# Side-chain edits in a nanobody modelled against CutA

The starting design was a 116-residue nanobody (VHH) that sat against the C-terminal helix and tail of its target, the divalent-cation tolerance protein CutA from Synechococcales. All structures and changes in binding described here were predicted by computation; none was measured.

Target sequence: MILVLTTEADEGKAGSLADLLLERGLAACVSLTPVLSRYRWQGELHRESEVQLLIKSTKAQLDALHRLVMERHSYDTPEWLTWPAQSSVAYGNWVAASCFSET

Starting design: EVQLVESGGGQVETGGSLRLSCQASGSISSYDALAWFRQRPGKEREFVATISSSGRYSTYGSSVKGRFTISRDNAKSTVYLQMNSLKPEDTAVYYCYAASRRRQSWGQGTQVTVSS

Residues are numbered sequentially along each chain, not by an antibody scheme. The binder's CDR3 and framework covered the helix: Y97, R101, Q104, F37, F47 and W106 met target residues A90, N93, W94, A96 and A97, while A33 of CDR1 also touched target A97. In CDR2, T50, S52, Y57 and T59 reached from target A97 along the tail to E102, with T59 also hydrogen-bonding to target Q61.

Each mutant was made from the incumbent, the best design up to that point, and compared with it. All edited positions belong to the binder.

## 1. Positions 57 and 100

The first mutant combined Y to H at position 57 with S to D at position 100. The tyrosine had packed against target F100 and E102, and the serine had grazed target W94. The modelled interaction got stronger, and this mutant became the incumbent. H57 kept only the contact with target F100, while the backbone of D100 hydrogen-bonded to target W94. That bond may have anchored CDR3, although neither edit was tested alone.

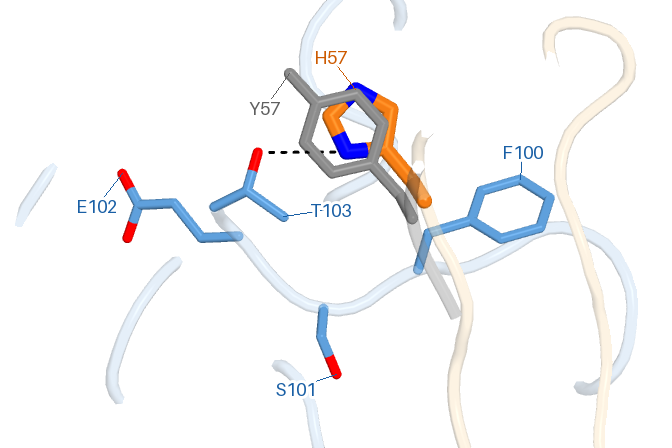
Y to H at position 57 beside target F100 to T103, with the old side chain gray, the new one orange and target residues blue. In every panel, a dashed line is a polar contact in that particular model; a bond that most other predictions lack is treated as absent in the text.

## 2. Positions 59 and 97

The edits were T to V at position 59 and Y to L at position 97. T59 had hydrogen-bonded to the backbone of target C99 and S101 and touched F100. Y97 had lain against target N93 and A97 and bonded to the backbone of W94. A large predicted loss followed, and no reliable binding arrangement emerged. Both edits removed a hydrogen-bonding hydroxyl, but their shares of the loss could not be separated.

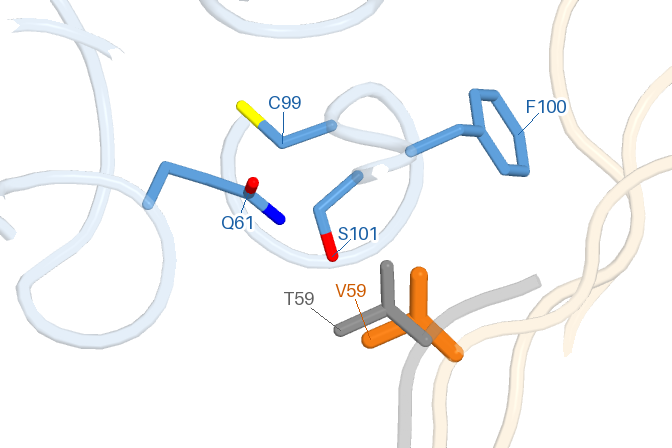
T to V at position 59, with target Q61, C99, F100 and S101.

## 3. Position 59

A single edit, T to W at position 59, replaced the threonine that bonded to the backbone of target C99 and S101. This mutant was predicted to bind worse. The tryptophan spread across target A60, Q61, F100 and E102, and binder F37 gained contact with target A97. In this setting, the added packing apparently did not repay the lost hydrogen bonds.

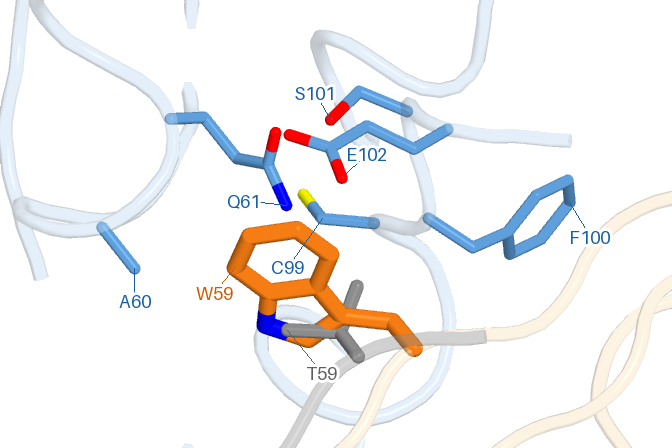
T to W at position 59, with target A60, Q61 and C99 to E102.

## 4. Position 56

The edit R to T at position 56 replaced an arginine that had no persistent contact with the target. The modelled interaction was essentially unchanged, and the incumbent stayed. The threonine made no lasting contact either, which probably explains the indifference.

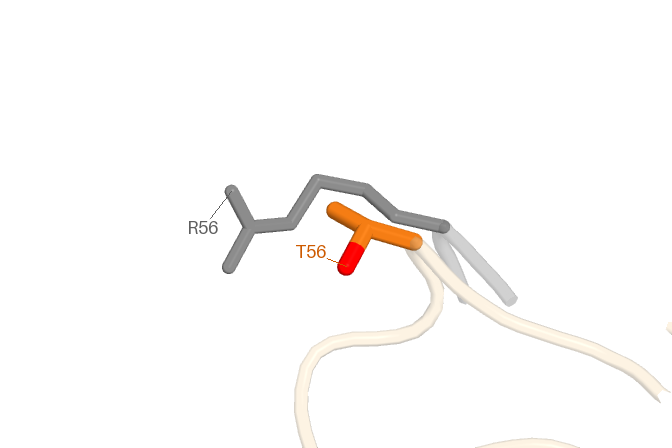
R to T at position 56, with no target residue near enough to be drawn.

## 5. Positions 33 and 100

This mutant paired A to Q at position 33 with D to V at position 100. The alanine had rested on target A97, and the aspartate's backbone had bonded to target W94. The modelled interface deteriorated sharply, leaving no dependable pose. Glutamine may have been too long for the space beside the helix, or branched valine may have disturbed CDR3.

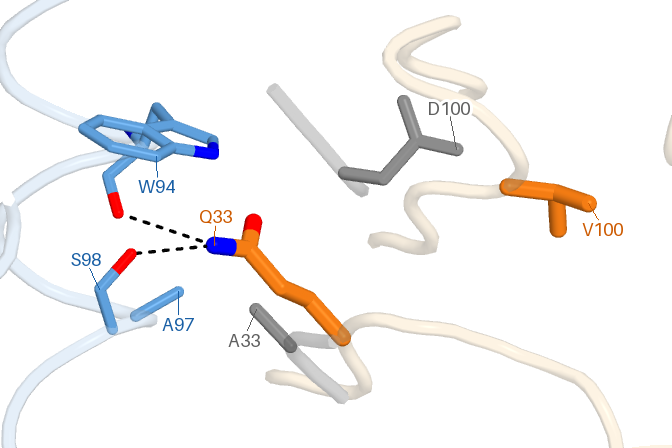
A to Q at position 33 and D to V at position 100, with target W94, A97 and S98.

## 6. Positions 32 and 97

Here D to Y at position 32 accompanied Y to F at position 97. D32 had brushed target F100, while Y97 had both packed on the helix and bonded to the backbone of target W94. The result was a predicted loss. Y32 found no steady partner, and F97 packed against target N93, W94 and A97 without the hydrogen bond. The missing hydroxyl was a plausible cause, though position 32 may have contributed.

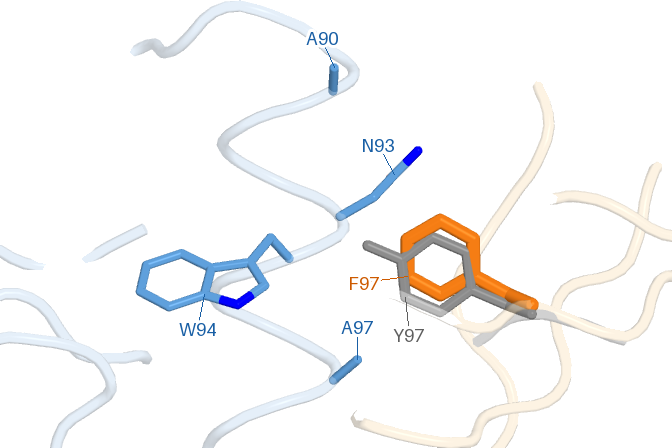
Y to F at position 97, with target A90, N93, W94 and A97.

## 7. Position 57

The edit H to G at position 57 removed a ring that had packed against target F100. The modelled interface improved, and the glycine was carried forward. G57 only skimmed target F100, S101 and E102, but binder R56 now formed a backbone-to-backbone hydrogen bond with target T103, and binder T59 bonded to target Q61. Binder T50 and W106 lost their packing on target F100 and N93, respectively. Small, flexible glycine probably let the CDR2 main chain settle against the tail.

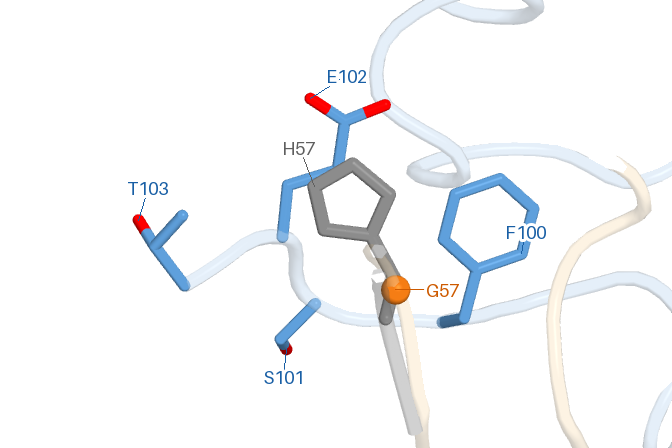
H to G at position 57, with target F100 to T103.

## 8. Positions 35 and 100

The edits were A to F at position 35 and D to Y at position 100. A35 had lightly touched target A97, and D100 had supplied the backbone bond to target W94. The modelled interaction became far weaker, and the binder could not be placed with confidence. Either aromatic ring could have crowded the helix.

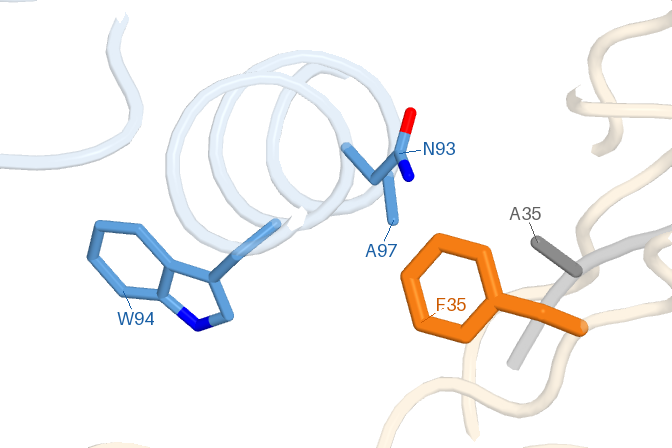
A to F at position 35, with target N93, W94 and A97.

## 9. Positions 35 and 56

A to S at position 35 was combined with R to H at position 56. The alanine had just reached target A97, and the arginine had paired its backbone with that of target T103. The mutant was predicted to bind worse. S35 still grazed target A97, H56 still bonded to target T103 through its own backbone, and binder T50 regained contact with target F100. These modest shifts did not clearly explain the loss.

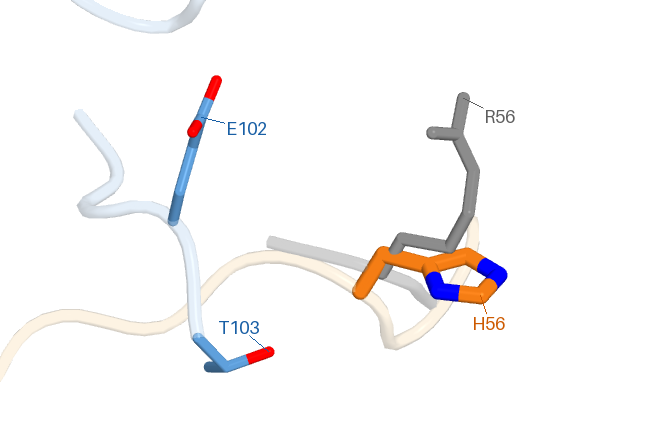
R to H at position 56, with target E102 and T103.

## 10. Positions 53 and 56

This mutant carried S to P at position 53 and R to T at position 56. S53 had no steady contact, and R56 had held target T103 backbone to backbone. A predicted gain made it the new incumbent. P53 packed against target F100, while T56 kept the backbone pairing and added hydrogen bonds to target E102 and T103. The same threonine had made no difference in mutant 4, so it may have needed G57 or P53 to position it; the proline could also have supplied the gain.

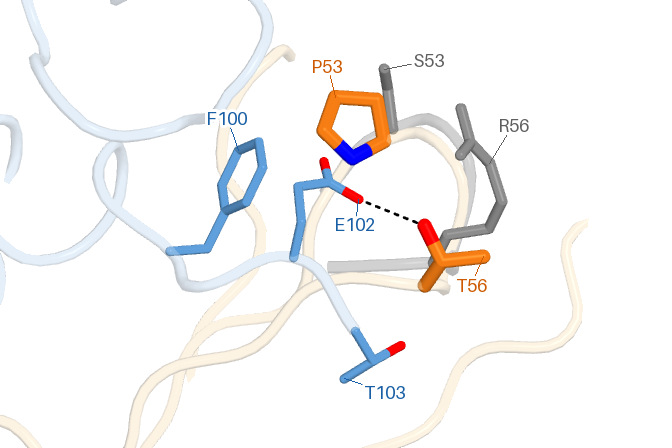
R to T at position 56 and S to P at position 53, with target F100, E102 and T103.

## 11. Positions 52 and 56

The edits S to A at position 52 and T to S at position 56 trimmed two side chains. S52 had touched target F100, and T56 had bonded to target E102 and T103. The modelled interaction got weaker. A52 still met target F100, but S56 retained only the backbone pairing with target T103. Threonine's methyl group may have helped orient its hydroxyl, although an effect of A52 could not be excluded.

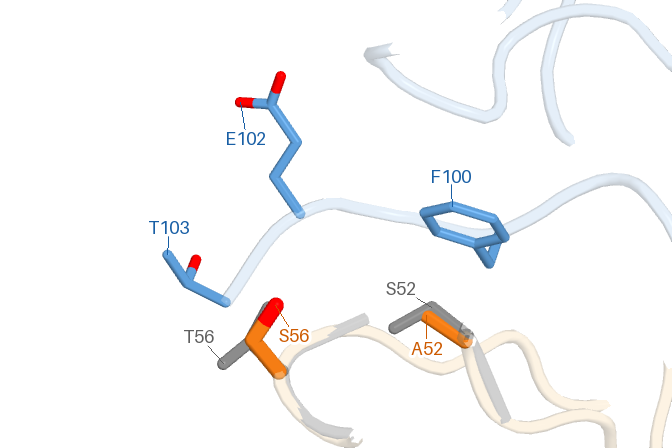
T to S at position 56 and S to A at position 52, with target F100, E102 and T103.

## 12. Positions 56 and 101

T to R at position 56 was paired with R to P at position 101. The threonine had bonded to target E102 and T103, and the arginine had lain against target W94. The modelled interface deteriorated. R56 merely brushed target S101 to T103, P101 hardly reached target W94, and binder D100 lost its bond to that tryptophan. The hold on both tail and helix thus appeared to loosen.

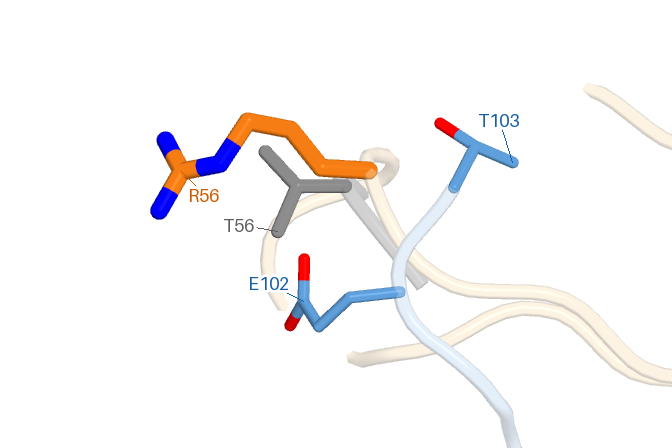
T to R at position 56, with target E102 and T103.

## 13. Positions 50 and 101

The edits were T to I at position 50 and R to E at position 101. T50 had packed against target A97 and bonded to its backbone, while R101 had rested on target W94. The mutant was predicted to bind far worse and had no credible pose. Isoleucine could not make the threonine's hydrogen bond, and glutamate offered a shorter, oppositely charged side chain to the target's ring. Either might have been responsible.

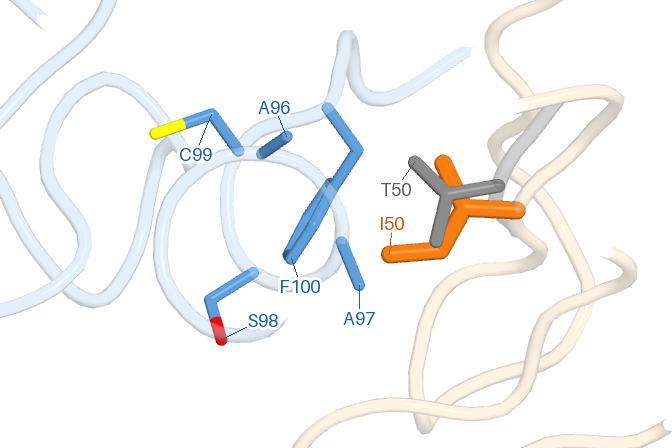
T to I at position 50, with target A96 to F100.

## 14. Position 97

The lone edit Y to W at position 97 replaced the tyrosine that touched target N93 and A97 and bonded to the backbone of W94. The predicted loss was large, with no trustworthy placement of the binder. The wider indole probably could not reproduce the tyrosine's fit and hydrogen bond. Leucine and phenylalanine, tried in paired edits, had also lacked its hydroxyl.

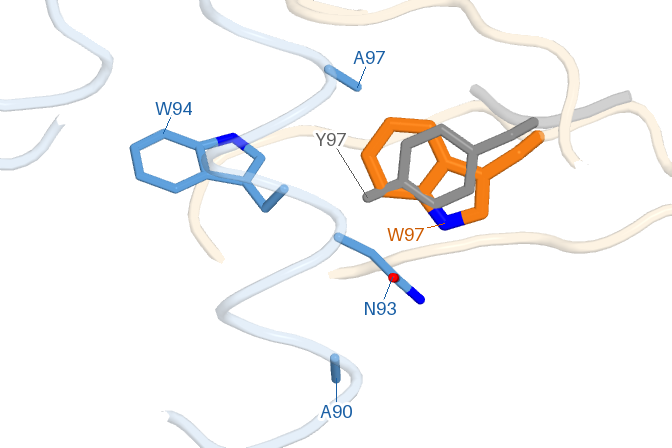
Y to W at position 97, with target A90, N93, W94 and A97.

## 15. Positions 32 and 59

This mutant joined D to N at position 32 with T to W at position 59. D32 by now had no steady contact, while T59 bonded to target Q61 and the backbone of C99 and S101. The modelled interaction grew stronger, and both edits entered the incumbent. N32 hydrogen-bonded to target W94 and S98, and W59 packed against target A60, Q61, F100 and S101.

Tryptophan alone had brought a predicted loss in mutant 3. The asparagine, whose amide can donate hydrogen bonds as aspartate cannot, may have outweighed that cost. Alternatively, the intervening CDR2 edits may have made the threonine's bonds dispensable.

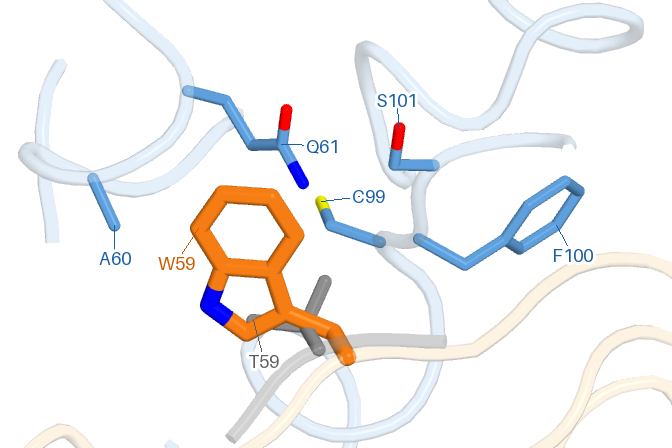
T to W at position 59, with target A60, Q61 and C99 to S101.

## 16. Positions 57 and 100

G to R at position 57 was combined with D to E at position 100. The glycine had skimmed target F100 to T103, and the aspartate's backbone had bonded to target W94. The modelled interface deteriorated greatly. R57 formed a salt bridge with target E102, touched F100, and packed against and bonded to target R24, bringing two positive charges close together. E100 only grazed target W94.

Binder T50 regained target F100, but P53 lost it, and T56 lost its bond to target E102 and its backbone pairing with T103. The arginine probably displaced CDR2, though the glutamate may have shared in the loss.

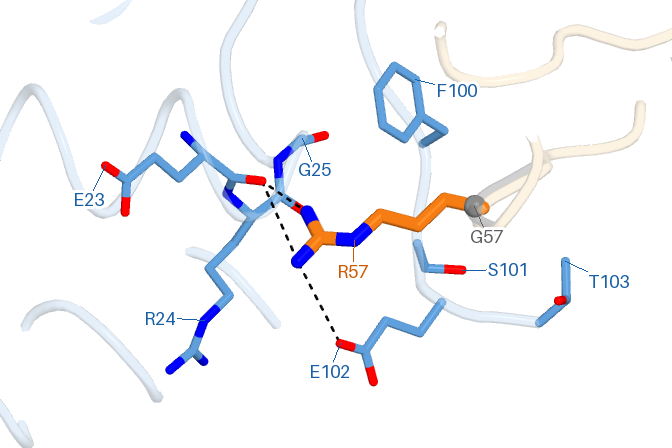
G to R at position 57, with target R24 and F100 to T103.

## 17. Position 57

The edit G to P at position 57 replaced the glycine lying lightly along target F100 to T103. The modelled interaction became much weaker. P57 and binder T50 packed against target F100, but T56 lost its bond to target E102, and the backbone pairings of T56 with target T103 and of S58 with target S101 disappeared. Rigid proline probably prevented the main-chain shape that glycine had allowed.

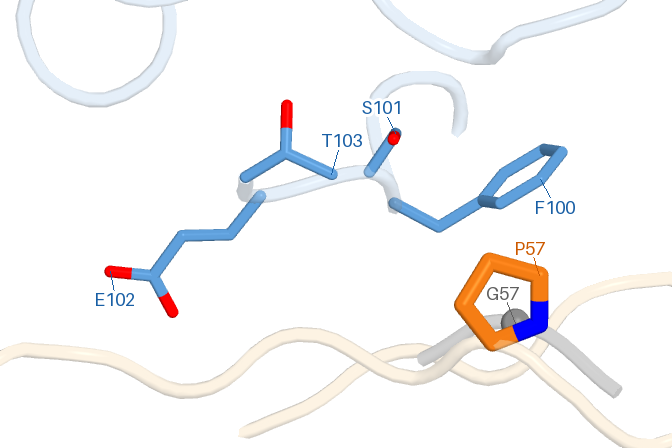
G to P at position 57, with target F100 to T103.

## The best design and what the target favors

Mutant 15 was the best design overall and was predicted to bind far better than the start, with a confidently modelled interface. It carried N32, P53, T56, G57, W59 and D100.

Final design: EVQLVESGGGQVETGGSLRLSCQASGSISSYNALAWFRQRPGKEREFVATISPSGTGSWYGSSVKGRFTISRDNAKSTVYLQMNSLKPEDTAVYYCYAADRRRQSWGQGTQVTVSS

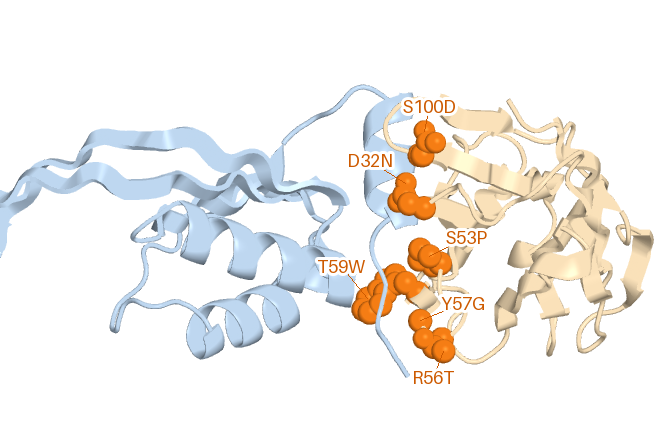
The whole final complex, with the target pale blue, the binder pale orange and side chains that differ from the start as orange spheres.

Along the target's helix, the predictions favored tyrosine at binder position 97, combining packing with a hydrogen bond to the backbone of target W94. The best design also engaged W94 through binder N32, the backbone of D100 and the side chain of R101, although R101 lay near the like-charged target K56. Small residues at binder positions 33 and 35 and threonine at 50 suited target A97, while binder F37, F47 and Q104 held the rest of the helix.

Along the tail, the predictions favored a CDR2 able to pair backbone with backbone: glycine at 57, flanked by T56 bonding to target E102 and T103 and by S58 bonding to target S101. Binder S52, P53 and W59 surrounded target F100, but the tryptophan was favored only in combination with other edits.

The clearest things to avoid were tryptophan at binder position 97 and proline at 57. Paired edits also argued, less firmly, against bulk at 33, 35 or 57, removing the hydroxyl at 50 or 97, and replacing T56, D100 or R101. In these models, extra side-chain contact was of little use when it cost the backbone pairing with the target's tail.